Mutations in a nanobody directed at RuvC

The starting design is a 118-residue nanobody modelled against the bacterial crossover junction endodeoxyribonuclease RuvC, with its CDR loops resting on a target strand and a neighboring helix. All structures and outcomes here are computed predictions, and none comes from an assay.

Target: MRILGLDPGIRCTGYGLIAVHSREPTLVDYGTITPPPDATMGERLAVLYDDLAQLIDMTKPDELAIEATFYGINVKSALILGQAKGVALLCAAHHRLPAAEYAPRKVKLATTGNGRAAKEQVQYMVQRILNMDHPPQPMDASDALAVAICHHQQRRLAGVGLSAKIPGA

Starting design: QVQLQESGGGLVQAGGSLRLSCAASGTILSLATSGWYRQAPGKEREFVATIFISGVPTYADSVKGRFTISRDNAKNTVYLQMNSLKPEDTAVYYCAVRPPGRFRDYYWGQGTQVTVSS

Modelled complex:
């Protein structure tokens, strides 16, 4: 089973792909989707959709996991981030991929045991969990792998009769 | 600077085999996603096979079961073993490498011709 994790953004969307054959996840691929810096908003969203669609076709994930938008940032930033997430969810729906959303605090907790962990600590734990020779770069891709790991953990808990819901949905 | 050197193309009869090689410099293939694409005359370049950073392969449906992609990390080289070749496999084959980073930032080789006669 393959899980595709996303860290959505208009300027840079991180992606991380893991495989789960038993209890332990393994790395498959990771990287970023980065529209041209001079692109309009519509062009950026189109690049995100098109690249994500191609990534899904090439990697054939079974499920998608997205980091949820957090209230507490300014409204303009929240709306912009919501557009990237909306495009990603639309693309997943067109490919009939089940998608789940996770709060940043839950992602940090799942990877480090600490919901307030620093990004670098999350990156280190992603490297350890996936048995990588080097820390994943760039940070957006590391965050996306962390989202995929979080989803794997939450799926496993649901399978033992514990249900997890994305807060604030 | 990333450079890709393809080799192993040629003329072969249908049912035959060829092994393509792509030697890379300026990037470490064990830290990159590598693959093969092909382009027949008058056609769009099409996906053939990818080997992900982890070493997991994926294939186009048209070549699954006949082609095998592999990577030798010590030689920094990716291979495409092509068996049971058909005339429809005739194309220029391109090595493609994406180092860690942007999804669309592929480096391409110059291509090697594969011709399958009936």
């Amino acid at each position: 089973m393959r899980i595709l994790g996303l860290d959505p953004g208009i300027r840079c969307t991180g992606y991380g792909l893991i495989a789960v054959h038993s209890r332990e996840p393994t790395l498959v691929d990771y990287g970023t989707i980065t529209p041209p810096p001079d692109a309009t908003m519509g062009e950026r969203l189109a690049v995100l959709y098109d690249d994500l669609a191609q990534l899904i076709d090439m990697t054939k994930p079974d499920e998608l996991a997205i980091e949820a938008t957090f209230y507490g940032i300014n409204v303009k930033s929240a709306l912009i981030l919501g557009q990237a997430k909306g495009v990603a969810l639309l693309c997943a729906a067109h490919h009939r991929l089940p998608a789940a959303e996770y709060a940043p605090r839950k992602v940090k907790l799942a990877t480090t045991g600490n919901g307030r962990a620093a990004k670098e600590q999350v990156q280190y734990m992603v490297q350890r969990i996936l048995n990588m020779d080097h820390p994943p770069q760039p940070m957006d891709a590391s965050d996306a792998l962390a989202v995929a790991i979080c989803h794997h953990q939450q799926r496993r808990l649901a399978g033992v009769g514990l249900s997890a819901k994305i807060p604030g949905a | 600077q990333v450079q890709l050197q393809e080799s192993g193309g040629g003329l072969v009869q249908a049912g035959g085999s060829l092994r393509l090689s792509c030697a890379a410099s300026g990037t470490i293939l064990s830290l990159a996603t590598s693959g093969w694409y092909r382009q027949a005359p008058g056609k769009e370049r099409e996906f053939v096979a990818t080997i992900f950073i982890s070493g997991v392969p994926t294939y186009a449906d048209s070549v699954k079961g006949r082609f095998t992609i592999s990577r030798d990390n010590a030689k920094n080289t990716v291979y495409l073993q092509m068996n049971s070749l058909k005339p429809e496999d005739t194309a220029v084959y391109y090595c493609a490498v994406r180092p860690p980073g942007r999804f669309r930032d592929y480096y391409w080789g110059q291509g090697t011709q594969v011709t399958v006669s009936s």

Numbering is sequential along each chain, and all mutations are in the binder. In CDR1, L31 rests on target H134 and T33 hydrogen-bonds to target D29. In CDR2, F52 covers target V28, D29 and T59, I53 meets target Y30, and S54 bonds to the target backbone at L27 and V28.

In CDR3, R98 engages target Y15 and D29, P100 lies against target Y30, and R102 against target T34. Binder G101 and F103 form backbone bonds with target T32, while the F103 ring sits among target Y15, D51, Q54 and L55. Binder R104 forms a salt bridge with target D51. Each mutant is made from and compared with the working design, initially this sequence.

1. F52→V/G101→N reduces predicted binding. The mutant has no reliable pose. Valine may be too short to cover target V28, D29 and T59 as phenylalanine does, but its effect cannot be separated from that of replacing the CDR3 glycine.

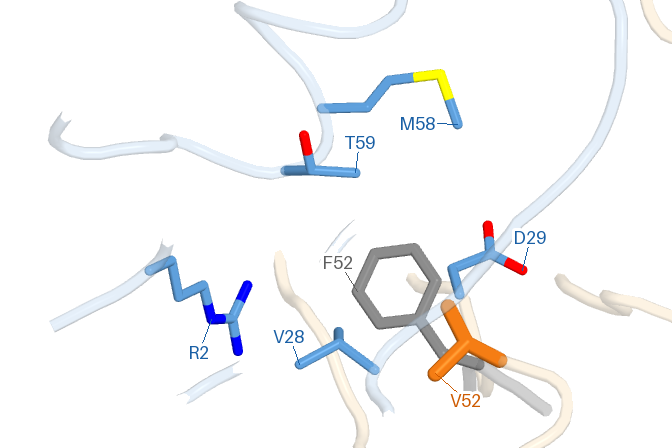
F52→V near target V28, D29 and T59, with the old side chain gray, the new one orange and target residues blue. In every panel, a dashed line is a polar contact in that particular model; the text counts only contacts that most of the models share.

2. F52→L/I53→F scores far below the working design. These CDR2 neighbors originally cover target V28 to Y30 and T59. Shrinking one and enlarging the other may spoil that fit, although the new placement is too uncertain to show it.

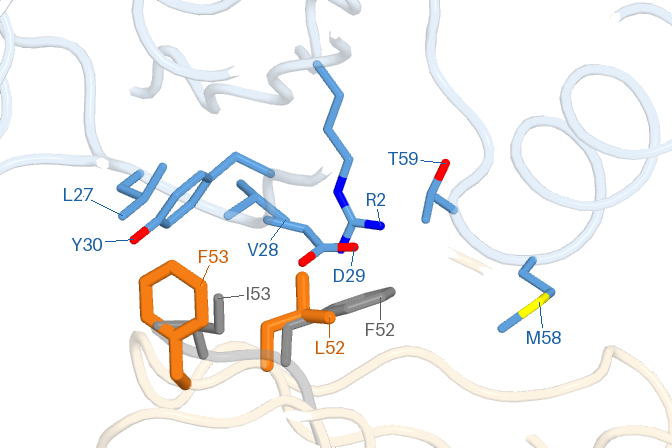
F52→L/I53→F beside target V28, D29, Y30 and T59.

3. With L31→I/P100→L, predicted affinity is lower. The original residues rest on target H134 and Y30, respectively. Both replacements are hydrophobic, but leucine lacks proline's backbone constraint. No dependable pose emerges, and the cause remains open.

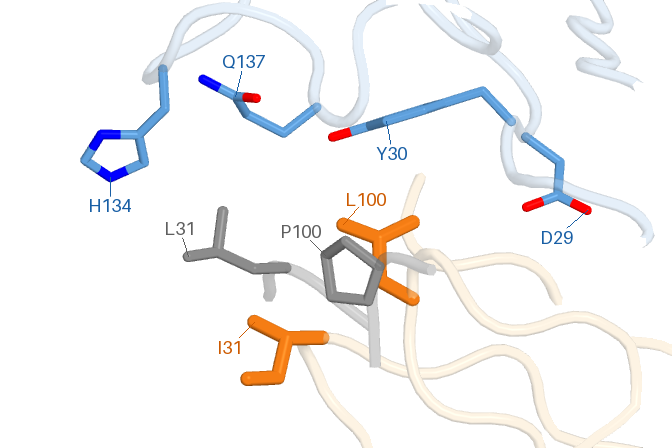
L31→I/P100→L near target Y30 and H134.

4. F103→R is computed to be strongly unfavorable. The model cannot place this mutant with confidence. A flexible, charged side chain probably substitutes poorly for a ring packed against target Y15 and L55, even with the acidic target D51 nearby.

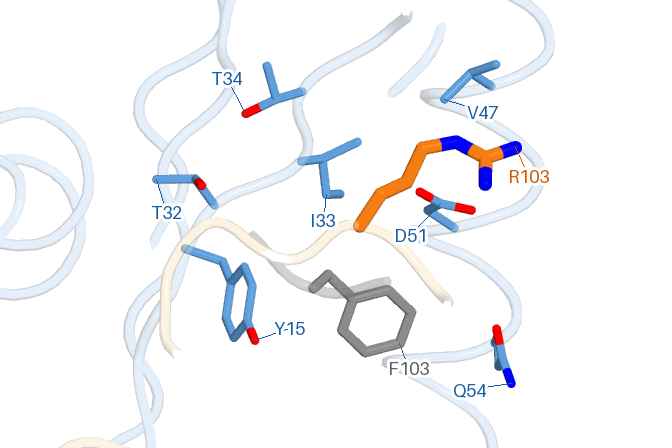
F103→R among target Y15, T32, D51 and Q54.

5. The modelled interface deteriorates with R102→I/F103→Y. Its geometry is unresolved. Tyrosine adds a hydroxyl that may be hard to accommodate near target Y15 and L55, but replacing the arginine that lies on target T34 could also contribute.

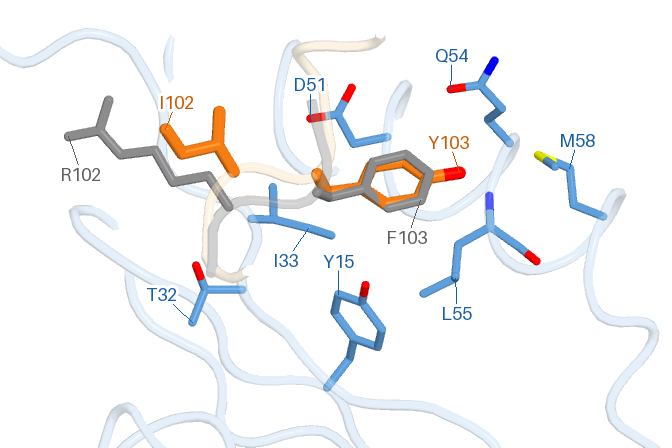
R102→I/F103→Y with target Y15, D51, Q54 and L55.

6. F52→V/F103→H greatly reduces predicted binding. No trustworthy pose is found. The phenylalanines on target V28 and target Y15 both give way to smaller residues, one of them polar, so lost hydrophobic packing is a plausible cause.

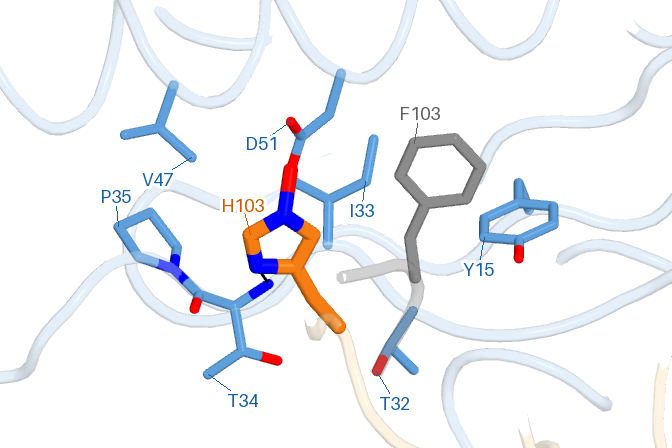
F103→H near target Y15, I33 and D51.

7. F52→L scores below the working design. Leucine still reaches target V28, D29 and T59, and binder T58 gains contact with target M58, but binder S54 loses its bond to the backbone of target L27. The broader phenyl ring may seat CDR2 better.

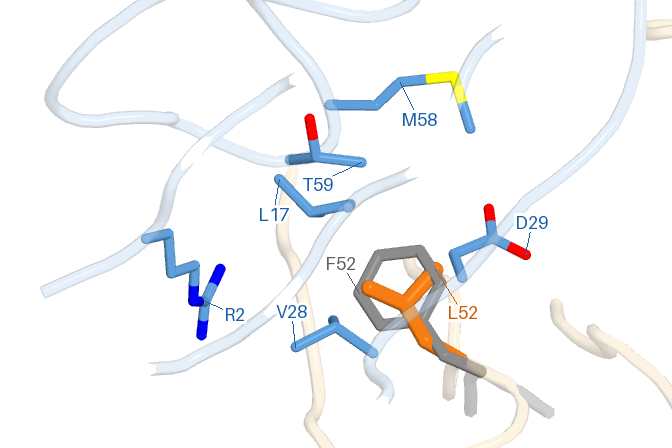
F52→L against target V28, D29 and T59.

8. For F52→Y, predicted affinity is lower. The pose is uncertain, although the only addition is a hydroxyl. Together with the leucine result, this suggests that the patch around target V28 and T59 prefers a ring that is both broad and nonpolar.

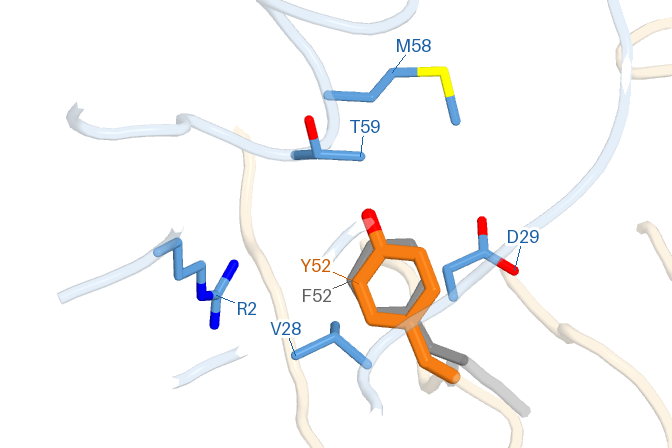
F52→Y near target V28, D29 and T59.

9. T33→D/P100→S improves predicted binding and becomes the working design. The contacts do not explain the gain. Binder D33 replaces a hydrogen bond to target D29 with a nearby like charge, and binder S100 only grazes target Y30 and Q137. Binder R104 shifts its packing from target D51 to Q54, and binder S54 loses its bond to target L27.

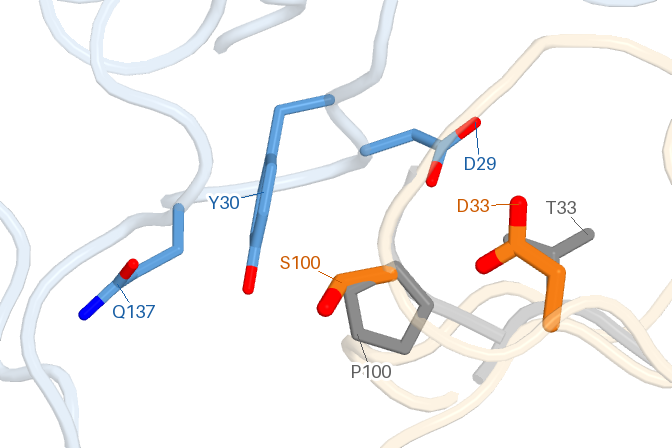
T33→D/P100→S beside target D29, Y30 and Q137.

10. S100→P/R102→S scores above the working design and replaces it, keeping D33. The restored proline again lies on target Y30, and binder R104 packs on target D51 once more, while binder S102 merely brushes target T32 and T34. Binder R98 loses its bonds to target Y15 and D29, and binder G101 its backbone pairing with target T32. The recovered packing may outweigh these losses, but neither mutation is isolated.

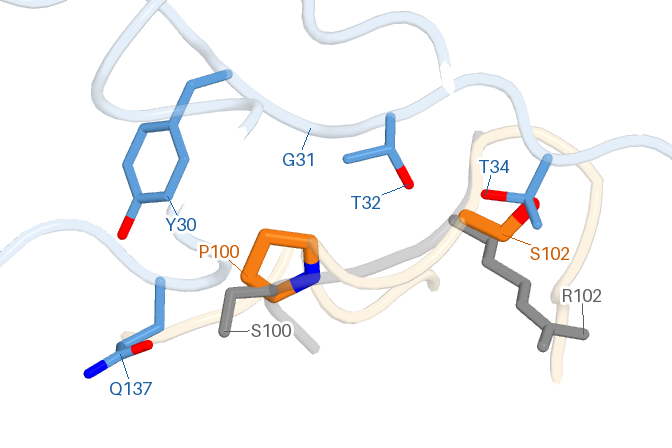
S100→P/R102→S near target Y30, T32 and T34.

11. L31→Q/F52→Y is computed to be unfavorable. Glutamine trades packing on target H134 for a hydrogen bond, and tyrosine misses target M58, which binder F52 now reaches. Binder R98 and G101 recover their lost bonds, yet this does not compensate. The result agrees with the earlier tyrosine mutant, though glutamine may share responsibility.

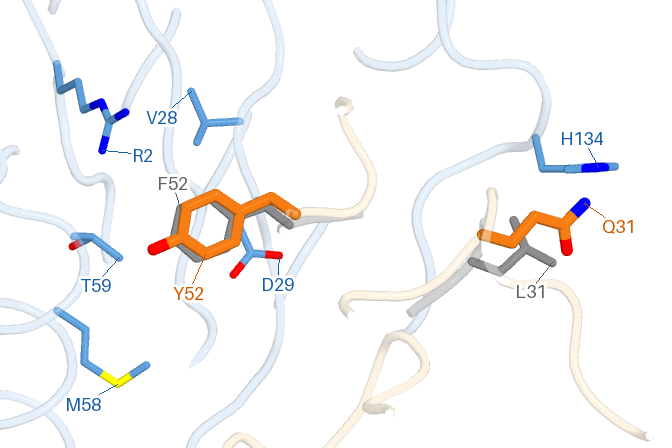
L31→Q/F52→Y with target V28, M58, T59 and H134.

12. With S54→W/R98→L, predicted affinity is much lower. The model settles on no reliable arrangement. The small serine fits against target L27 and V28 and bonds to the V28 backbone, a role tryptophan is probably too bulky to fill. Binder R98 has only marginal contacts beforehand, but its replacement may still matter.

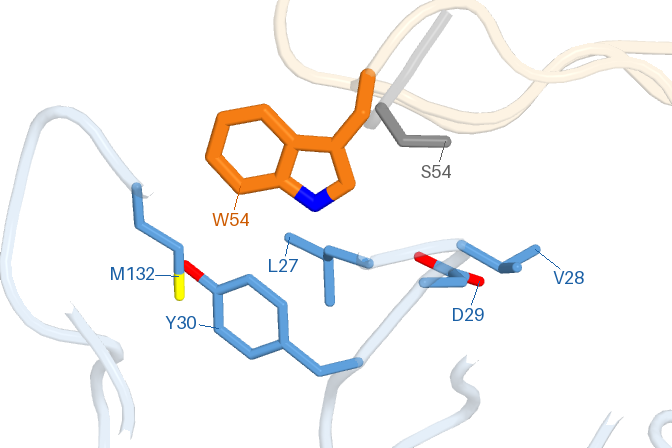
S54→W beside target L27, V28 and D29.

13. The modelled interface deteriorates sharply with R98→V/F103→V. Binder V98 makes no stable contact. Binder V103 retains only target D51, giving up target Y15, Q54, L55 and the backbone bond to T32. Binder P100 also leaves target Y30, and binder T58 loses a bond to target M58, suggesting that the shorter side chains unsettle the wider interface.

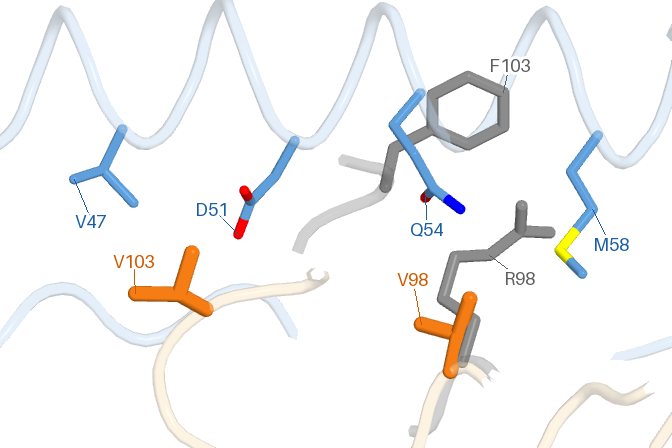
R98→V/F103→V near target V47, D51, Q54 and M58, with the old binder laid onto the new pose.

14. F103→P scores far below the working design. Proline only skims target T34, and the bond from binder T58 to target M58 disappears. Having neither an aromatic ring nor a backbone NH, proline is probably unable to supply the packing or the pairing with target T32.

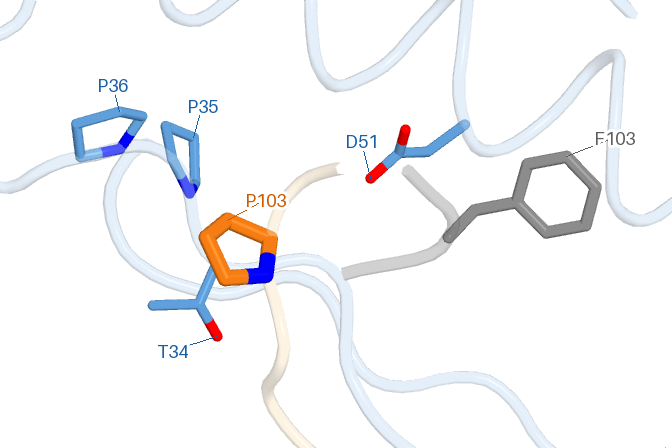
F103→P near target T34, P35 and D51, with the old binder laid onto the new pose.

15. Predicted binding is reduced by S54→D/F103→L. Aspartate stays against target V28 but loses serine's backbone bond there, while binder I53 gains one and binder V56 loses contact. Leucine keeps target Y15, D51, L55 and the T32 bond but misses target Q54. Either mutation could account for the decline.

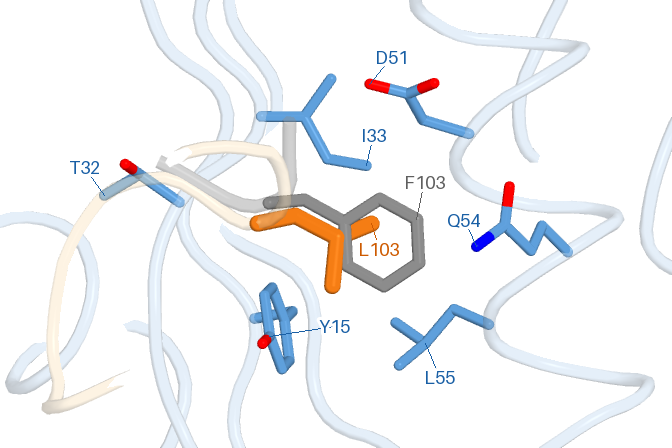
F103→L among target Y15, T32, D51 and L55.

16. F103→L alone also lowers predicted affinity. Leucine keeps the T32 bond and meets target Y15, I33 and D51, but not Q54 or L55, and binder R98 regains its salt bridge with target D29. Hydrophobicity alone appears insufficient here without phenylalanine's reach and flat shape.

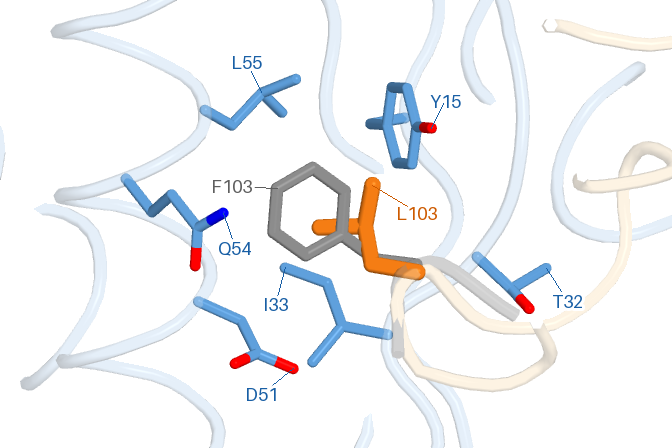
F103→L with target Y15, I33, D51, Q54 and L55.

17. D33→F/P100→I is computed to be highly unfavorable. No credible pose results, even though the like charge beside target D29 is removed. A bulky ring may not fit there, or isoleucine may fail to hold the loop against target Y30 as proline does.

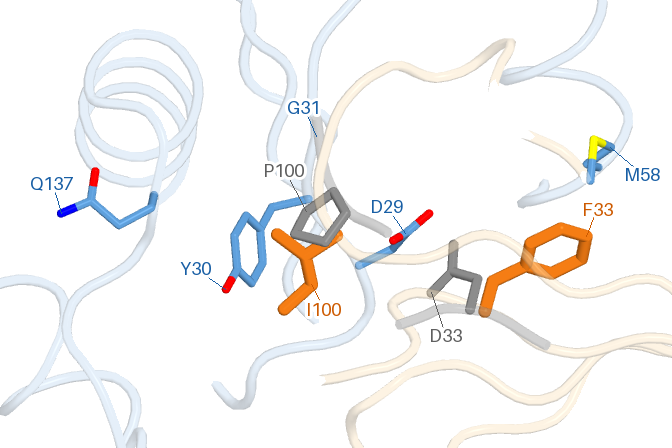
D33→F/P100→I near target D29, Y30 and Q137.

18. G101→N improves predicted binding and is carried forward. The backbone at this position now bonds to target T34 as well as T32. Binder P100 gains backbone bonding to target T32 and packing on target P138, and binder F103 adds target I33. Asparagine may steady the loop in a shape that suits the strand. This casts suspicion on F52→V in the first mutant, although the background differs.

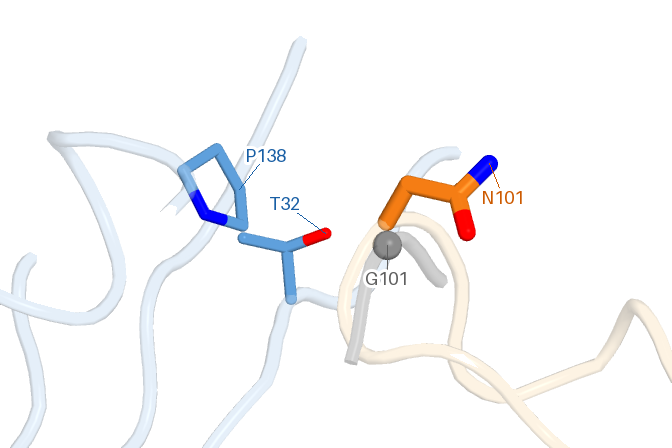
G101→N near target T32 and P138.

The best design overall carries T33→D/G101→N/R102→S. It scores far above the start, and its interface is predicted with confidence.

Final design: QVQLQESGGGLVQAGGSLRLSCAASGTILSLADSGWYRQAPGKEREFVATIFISGVPTYADSVKGRFTISRDNAKNTVYLQMNSLKPEDTAVYYCAVRPPNSFRDYYWGQGTQVTVSS

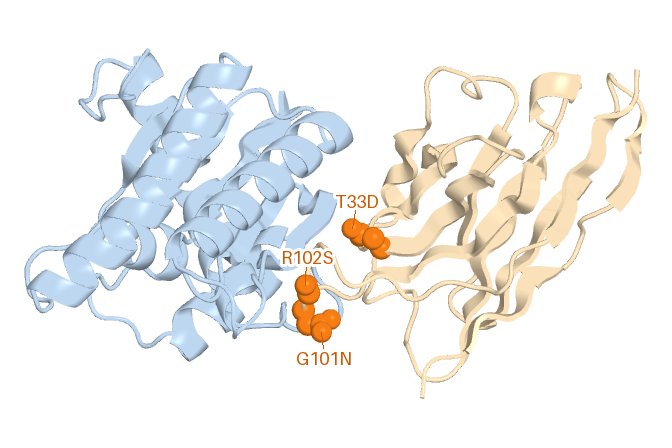
The final complex, with the target pale blue, the binder pale orange and side chains that differ from the start as orange spheres.

The predictions favor a binder with phenylalanine at both 103 and 52. The first ring occupies the site formed by target Y15, I33, D51, Q54 and L55, and the second covers target V28, D29, M58 and T59. Every mutant altering either scores lower, which argues against smaller, polar or charged replacements.

Along the target strand, the models favor backbone hydrogen bonding: a small S54 at target V28, and P100, N101 and F103 around target T32 and T34. Binder L31, I53 and P100 supply nonpolar packing on target H134 and Y30, and R104 supplies a positive charge for target D51, though R104 is never varied.

Binder D33 and S102 belong to the favored combination, but their separate contributions are unknown, and the salt bridge from binder R98 to target D29 appears dispensable. Bulky aromatics at binder positions 33, 53 and 54 are best treated with caution, since each appears only in a double mutant with much lower predicted affinity.